# Designing a minibinder for an ACT domain-containing protein

Let's start with a phenylalanine. It sits on a β-strand of our target, an ACT domain-containing protein from Bacillota, and offers its ring to an incoming binder. Around it lie isoleucines, a loop with a second phenylalanine, and a rim of charged side chains.

Here is the target: MSVRQISIFVENQVGLLSEVTSLMSDNGVNLRALSIADTNDFGILRIIVEDVDAAAEILRQNGYIYTITEVLAVTMKDESGGLAEILKVLADANISLEYAYAFLLNKPGVACLIIRVDDNDVAEATLAAAGIKIASQDELF

And here is the starting minibinder, 83 residues long: SNDNLPDSELTPAERRKRRKIKRLFKQAMATLKKLRKEKDEKEKRRLKRRARKLLAEVEAVAGKKNKKIMQYIKFHLEFIEQN

In silico complex, binder last:
């Protein structure tokens, strides 16, 4: 069970993050999480949104270069050791993360870790065998 | 890695390399913007081949150990796959 992440290629210009977030807001698209990876000249803005198809159409209409990536959303207790347990399980299974980022859910004591891996089926089976819960898109909102 | 250093802290060779990478990525981006708008399947295949070739040149200049540049290459290859 995977979540659809939108990745947006941006040139490093002042205001581009605000521009994208305002575009989503102005069109009623609910953002849940955001992550930026950049260099001096370029960046990849990664977002988790409630309505992926609506967001993608808005981005297409506004000329953005974007991709949709299937990622895993791992729920965890927001307490000491929760993240470390997940990372250890993946490391022990020799599963490399391309990247990860976390955000708090609107549920007391619950956080979400977004992870990108090469093989979602293998990672999902590994996490499930360790009793670690994977969330669907709807569960993030 | 020198990816985040300002030009003034790079050697002349490193500055030339950075400029070449930037130029190649801009050409790849221009090609991908055309691909997004293109409806003809033959022209789409031509644009995909050109974009892949430009990205291969970026990889050759930057090297596989440049993790940030490799992430950008992967992103653009994924865009090609999805279009």
């Amino acid at each position: 069970m995977s979540v659809r992440q939108i990745s947006i290629f941006v040139e490093n210009q002042v205001g581009l993050l605000s521009e994208v977030t305002s575009l989503m807001s102005d069109n009623g698209v609910n953002l849940r999480a955001l992550s930026i990876a950049d260099t001096n000249d370029f960046g990849i803005l990664r977002i988790i949104v409630e309505d992926v198809d609506a967001a993608a159409e808005i981005l297409r209409q506004n000329g953005y270069i974007y991709t949709i990536t299937e990622v895993l959303a791992v729920t965890m207790k927001d307490e000491s050791g929760g993240l470390a347990e997940i990372l250890k399980v993946l490391a022990d299974a020799n599963i490399s993360l391309e990247y990860a980022y976390a955000f708090l859910l609107n549920k007391p004591g619950v956080a979400c870790l977004i992870i990108r891996v090469d093989d979602n089926d293998v990672a999902e089976a590994t996490l499930a065998a360790a009793g670690i819960k994977i969330a669907s898109q709807d569960e993030l909102f | 890695s020198n990816d985040n250093l300002p030009d003034s802290e790079l050697t002349p060779a490193e500055r030339r390399k950075r400029r070449k990478i930037k130029r190649l990525f801009k050409q790849a981006m221009a090609t991908l913007k055309k691909l997004r708008k293109e409806k003809d399947e033959k022209e789409k295949r031509r644009l995909k081949r050109r974009a892949r070739k430009l990205l291969a040149e970026v990889e050759a200049v930057a090297g596989k150990k440049n993790k940030k540049i490799m992430q950008y290459i992967k992103f653009h290859l994924e865009f090609i796959e999805q279009n």

That first phenylalanine is the target's F9. The binder meets the site with helices 1 and 3 and its N-terminal loop. Every structure and binding effect we discuss comes from a prediction model, with no laboratory measurement behind it. In each round, a script substitutes binder residues in the best design so far, which we call the reference.

## Round 1: K68E

We begin on helix 3 with K68E, and predicted affinity decreases sharply. The original lysine rests against the target's D38 and T39 and hydrogen-bonds to the D38 backbone. With glutamate, the model cannot place the binder reliably, so we have no new contacts to read. Plausibly, a negative charge is unwelcome beside an aspartate and cannot donate that hydrogen bond. We keep the starting design.

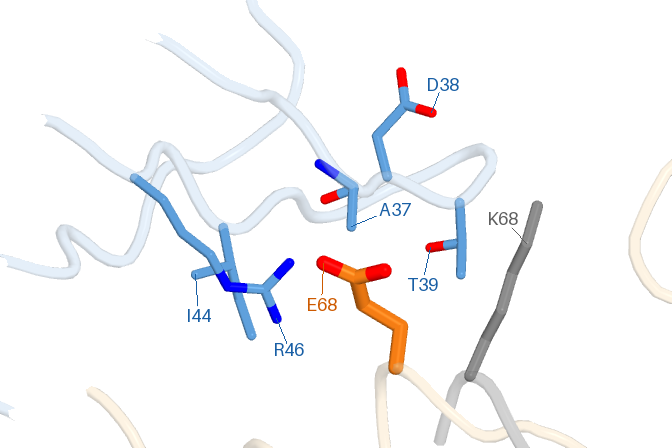
K68E laid onto the earlier design's pose, with the old side chain in gray, the new one in orange, and target residues including D38 and T39 in blue. Throughout, dashed lines are the polar contacts of just the one model drawn; the text goes by what most predictions agree on, which may be fewer bonds.

## Round 2: F75L

F75L, also on helix 3, is predicted to strengthen binding greatly. The phenylalanine spreads across target residues S7 to F9, I44, and I65 to T67. Leucine touches a smaller patch of F9, I44 and T67. Meanwhile, the binder's L32 reaches target F9 and its I69 reaches target F42, although its Y72 loses hydrogen bonds to the target backbone. Perhaps a more compact hydrophobic side chain lets the helices settle better. This becomes the reference.

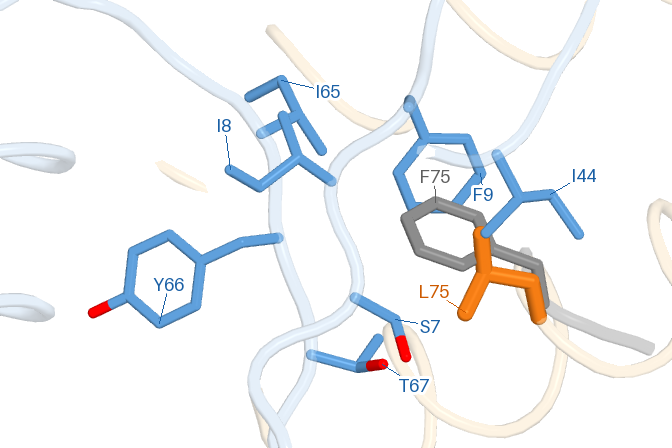
F75L with target residues including F9, I44 and T67.

## Round 3: Y72M

With Y72M, predicted affinity stays about level. The tyrosine, on helix 3, lies against the target's F9, F42 and I44. Methionine keeps those partners and adds G43, while the binder's N-terminal loop trades hydrogen bonds to target N40 for one to the D38 backbone. A flexible, nonpolar chain apparently stands in for the ring. The reference is unchanged.

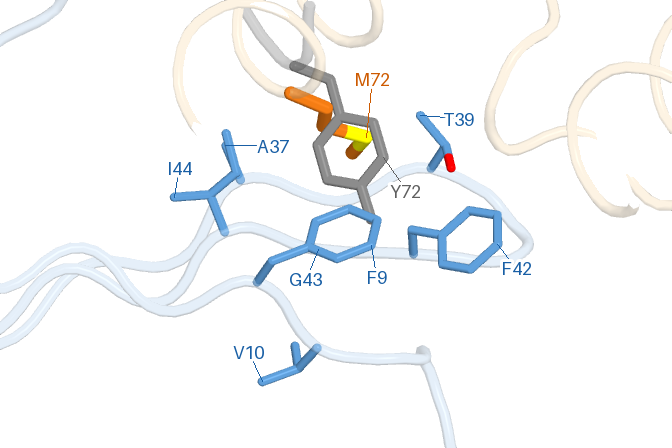
Y72M with target residues including F9, F42, G43 and I44.

## Round 4: L32V and Q82W

Together, L32V and Q82W are predicted to impair binding severely. On helix 1, position 32 shifts from the target's F9 to I65. At the end of helix 3, glutamine lies against target T67 and hydrogen-bonds to the I68 backbone, whereas tryptophan finds no lasting partner. Losing that polar link could be costly, but this pair cannot tell us which substitution is responsible. We keep neither.

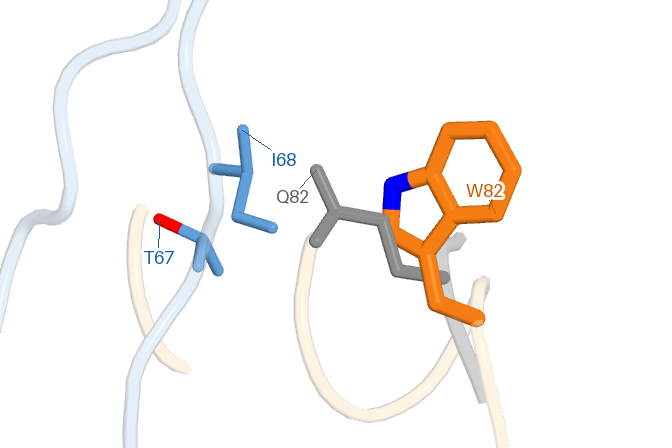
Q82W with target residues T67 and I68.

## Round 5: Q82R

Q82R, on its own, brings a large decrease in predicted affinity. Arginine only grazes the target's T67 and I68, and the backbone hydrogen bond disappears. Other contacts go too, including binder L32 with target F9. Glutamine's neutral amide seems to suit this strand better than either larger side chain, so Q82 stays.

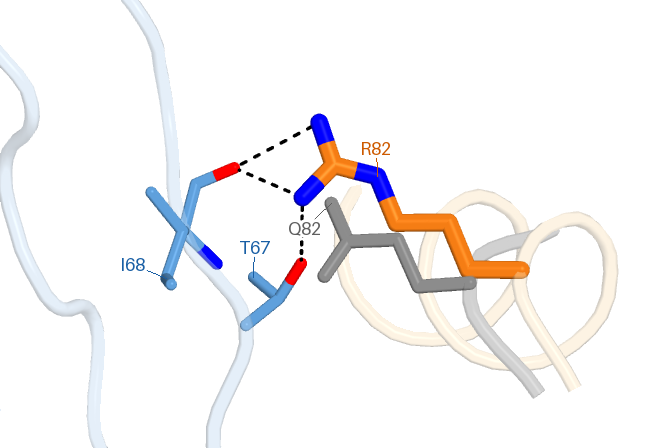
Q82R beside the target's T67 and I68.

## Round 6: A13K and H76L

A13K with H76L is expected to leave affinity essentially unchanged. Position 13, on helix 1, stays clear of the target with either residue. Position 76, on helix 3, touches target F9 as histidine and as leucine. Further along helix 1, the binder gains contacts with the target's F9, N40 and F42, while its N-terminal loop loses hydrogen bonds to N40. These shifts may offset each other, and the reference holds.

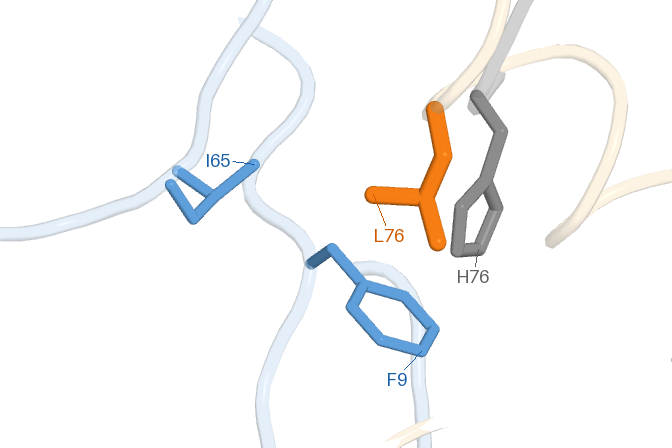
H76L with target residues F9 and I65.

## Round 7: Y72M and H76L

Combining Y72M with H76L is predicted to improve binding. Methionine retains the tyrosine's partners, target F9, F42 and I44, and extends to D38 and G43. Leucine takes over the histidine's contact with F9.

Why now, when neither earlier appearance shows a gain? With L75, these residues form a continuous aliphatic surface that may fit around the target's ring especially well. But H76L is never tested alone, so the credit belongs to the pair. Both enter the new reference.

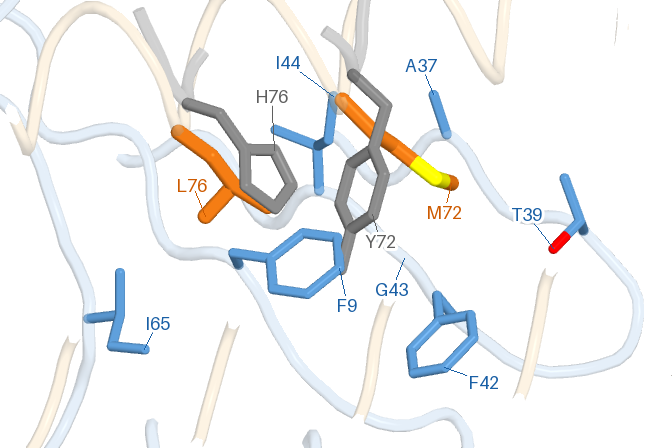
Y72M and H76L with target residues including F9, F42, G43 and I44.

## Round 8: K26Q

Predicted affinity hardly moves with K26Q. On helix 1, the lysine's salt bridge to target E11 gives way to a hydrogen bond from glutamine. A neutral polar partner appears to be enough here. With no gain, we retain lysine.

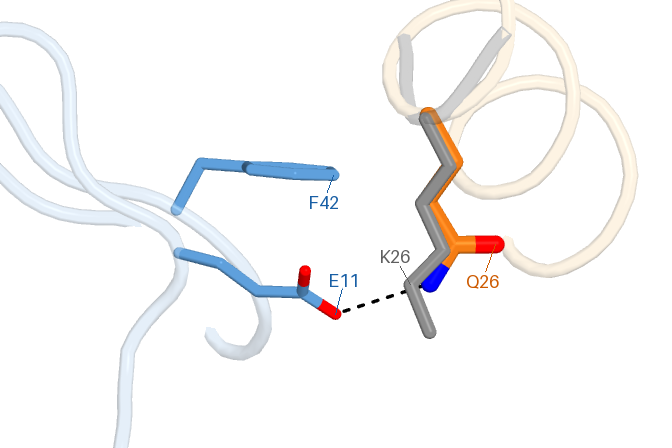
K26Q with target residues E11 and F42.

## Round 9: K33L

K33L makes no appreciable difference to predicted binding. Lysine and leucine both lean on the target's I65 from helix 1, while the binder's nearby R36 exchanges contact with target G63 for R60. Lysine's hydrocarbon stem probably offers as much as this spot rewards. The reference stands.

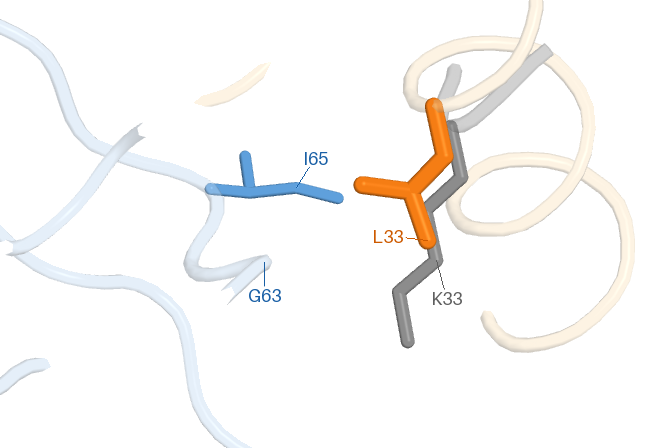
K33L with target residues G63 and I65.

## Round 10: D3E

For D3E, in the N-terminal loop, expected affinity remains much the same. Both residues touch target T39 and form a backbone-to-backbone hydrogen bond with N40. That bond needs no particular side chain, which may explain the tolerance. We stay with aspartate.

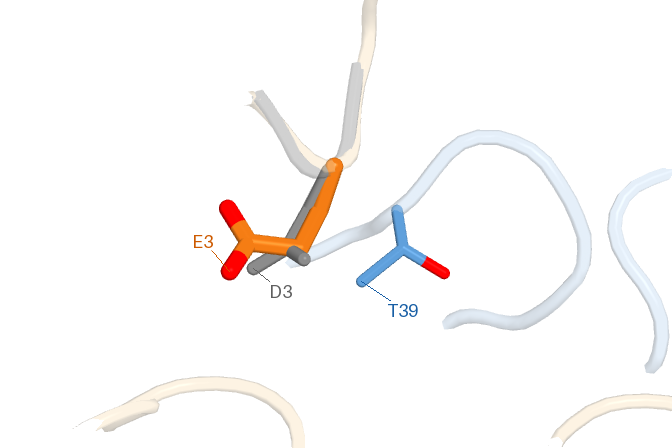
D3E beside the target's T39.

## Round 11: K33S

K33S leaves predicted affinity roughly where it is. The short serine gives up nearly all of the lysine's contact with target I65. Since leucine is also neutral here, that contact seems to contribute little. Again we keep the reference.

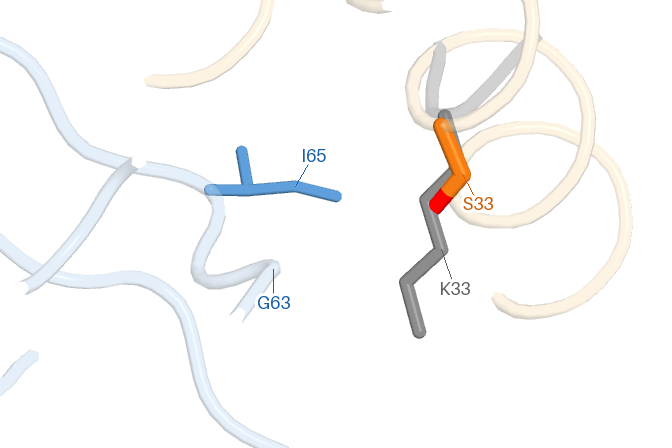
K33S with the target's G63 and I65.

## Round 12: D3S and L75H

The pair D3S and L75H is expected to reduce affinity drastically. Serine preserves the aspartate's contacts with target T39 and N40. Histidine keeps the leucine's current partners, target S7, F9 and I44, and adds hydrogen bonds to T67 and the F9 backbone.

Notice that extra hydrogen bonds do not guarantee a better prediction. Burying a polar ring in a hydrophobic patch may cost more than they repay. Still, the binder's N4 and K68 also lose contacts with target D38, and we cannot clear D3S. Both substitutions are dropped.

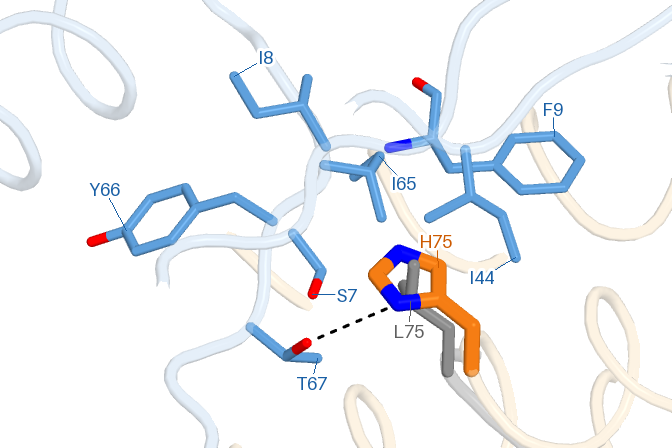
L75H with target residues including S7, F9, I44 and T67.

## Round 13: F25K and L76I

F25K with L76I is predicted to weaken binding greatly. On helix 1, phenylalanine touches both target F9 and F42. Lysine keeps F42 and forms a salt bridge with D41, but lets go of F9. Isoleucine at 76 loses the leucine's steady contact with F9 as well. Uncovering that ring is a plausible cause, though we cannot divide the cost between the substitutions. We keep neither.

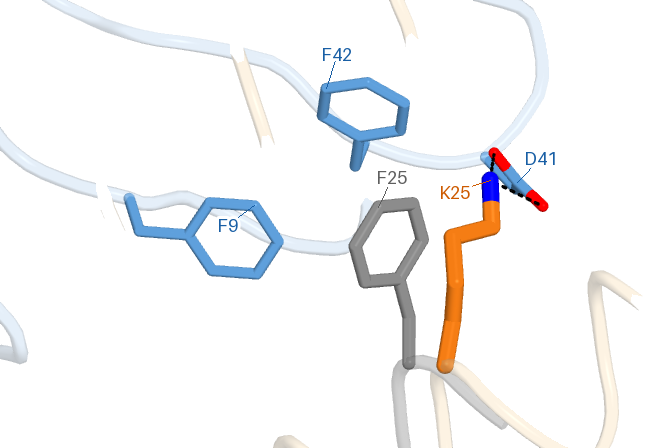
F25K with target residues F9, D41 and F42.

## Round 14: R18K and K33Y

When R18K and K33Y arrive together, predicted affinity decreases. Arginine, on helix 1, rests against target N40, while lysine only brushes N40 and D41. Tyrosine maintains the contact of position 33 with target I65. That position's earlier tolerance points toward R18K, although a bulky ring could bring its own penalty. The reference remains.

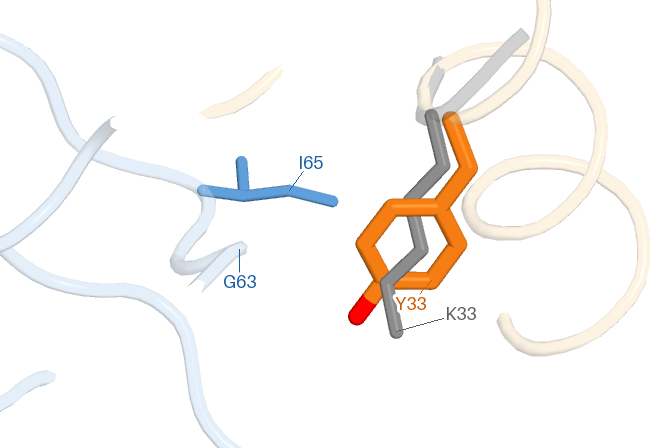
K33Y with target residues G63 and I65.

## Round 15: L75V and F79M

L75V and F79M, both on helix 3, are predicted to impair binding. Valine still touches the target's S7 and I44 but no longer reaches F9. Methionine preserves the phenylalanine's contact with target I65. Valine may be too short, and it is less comfortable in a helix than leucine, but its effect is not separated from that of F79M. We set both aside.

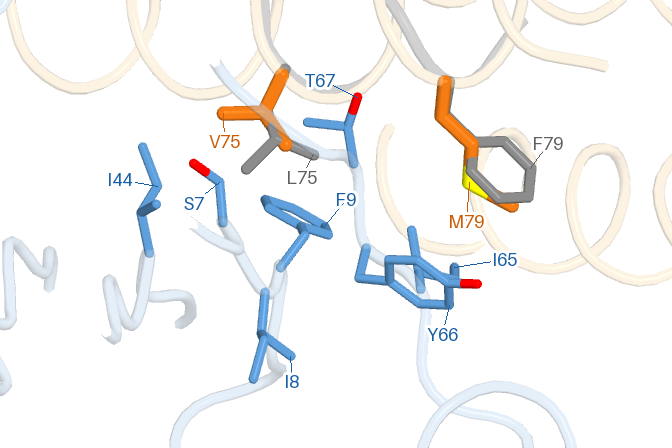
L75V and F79M with target residues including S7, F9, I44 and I65.

## Round 16: R18K and K68F

Pairing R18K with K68F is expected to reduce affinity. Lysine at 18 again loosens the contact with target N40. Phenylalanine at 68 extends beyond target D38 and T39 to A37, G43 and I44, but sacrifices the hydrogen bond to the D38 backbone. Glutamate cannot donate that bond either, suggesting that it matters. However, R18K appears in this and another losing pair, so the cause remains open. Neither is carried forward.

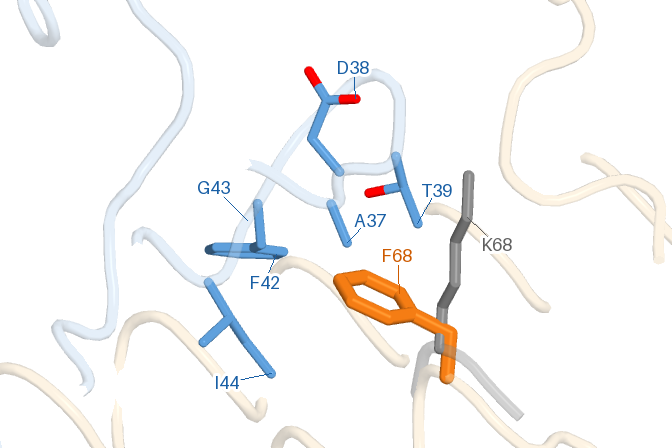
K68F with target residues including A37, D38, T39 and I44.

## What the predictions favor

The best design overall comes from round 7 and carries Y72M, F75L and H76L. Its interface is modelled with confidence, and it is predicted to bind far more strongly than the starting design.

Here is its sequence: SNDNLPDSELTPAERRKRRKIKRLFKQAMATLKKLRKEKDEKEKRRLKRRARKLLAEVEAVAGKKNKKIMQMIKLLLEFIEQN

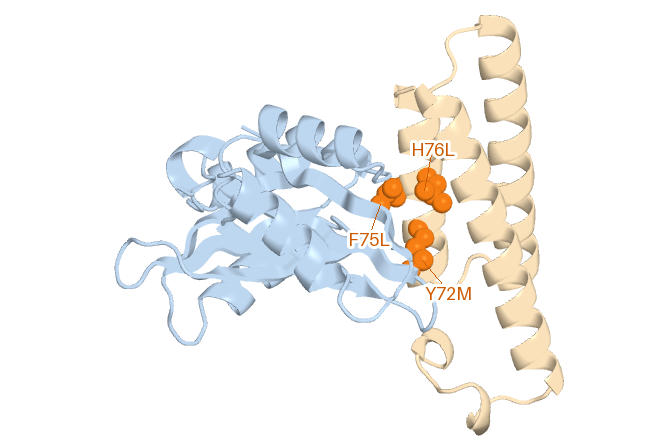
The whole final complex, with the target in pale blue, the binder in pale orange, and side chains that differ from the start as orange spheres.

So what does this target want? The predictions favor a close-fitting hydrophobic surface around its F9, F42 and I44. The clearest preference is leucine over phenylalanine at binder position 75. Methionine at 72 and leucine at 76 are favored as a pair, with the binder's F25 and M29 covering the same target rings from helix 1.

Around that core, they favor keeping the binder's K68 beside target D38 and its Q82 beside target T67. The case for binder R18 against target N40 is less certain. Binder K22, K74 and E78 form salt bridges with target D41, E98 and R116, respectively, but are untested. Binder positions 3, 26 and 33 accept the single substitutions tried.

Finally, the predictions argue against an acid at binder position 68 or arginine at 82. On the evidence of paired substitutions only, they also discourage a polar ring at 75, tryptophan at 82, and changes at 25, 75 or 76 that give up contact with the target's F9.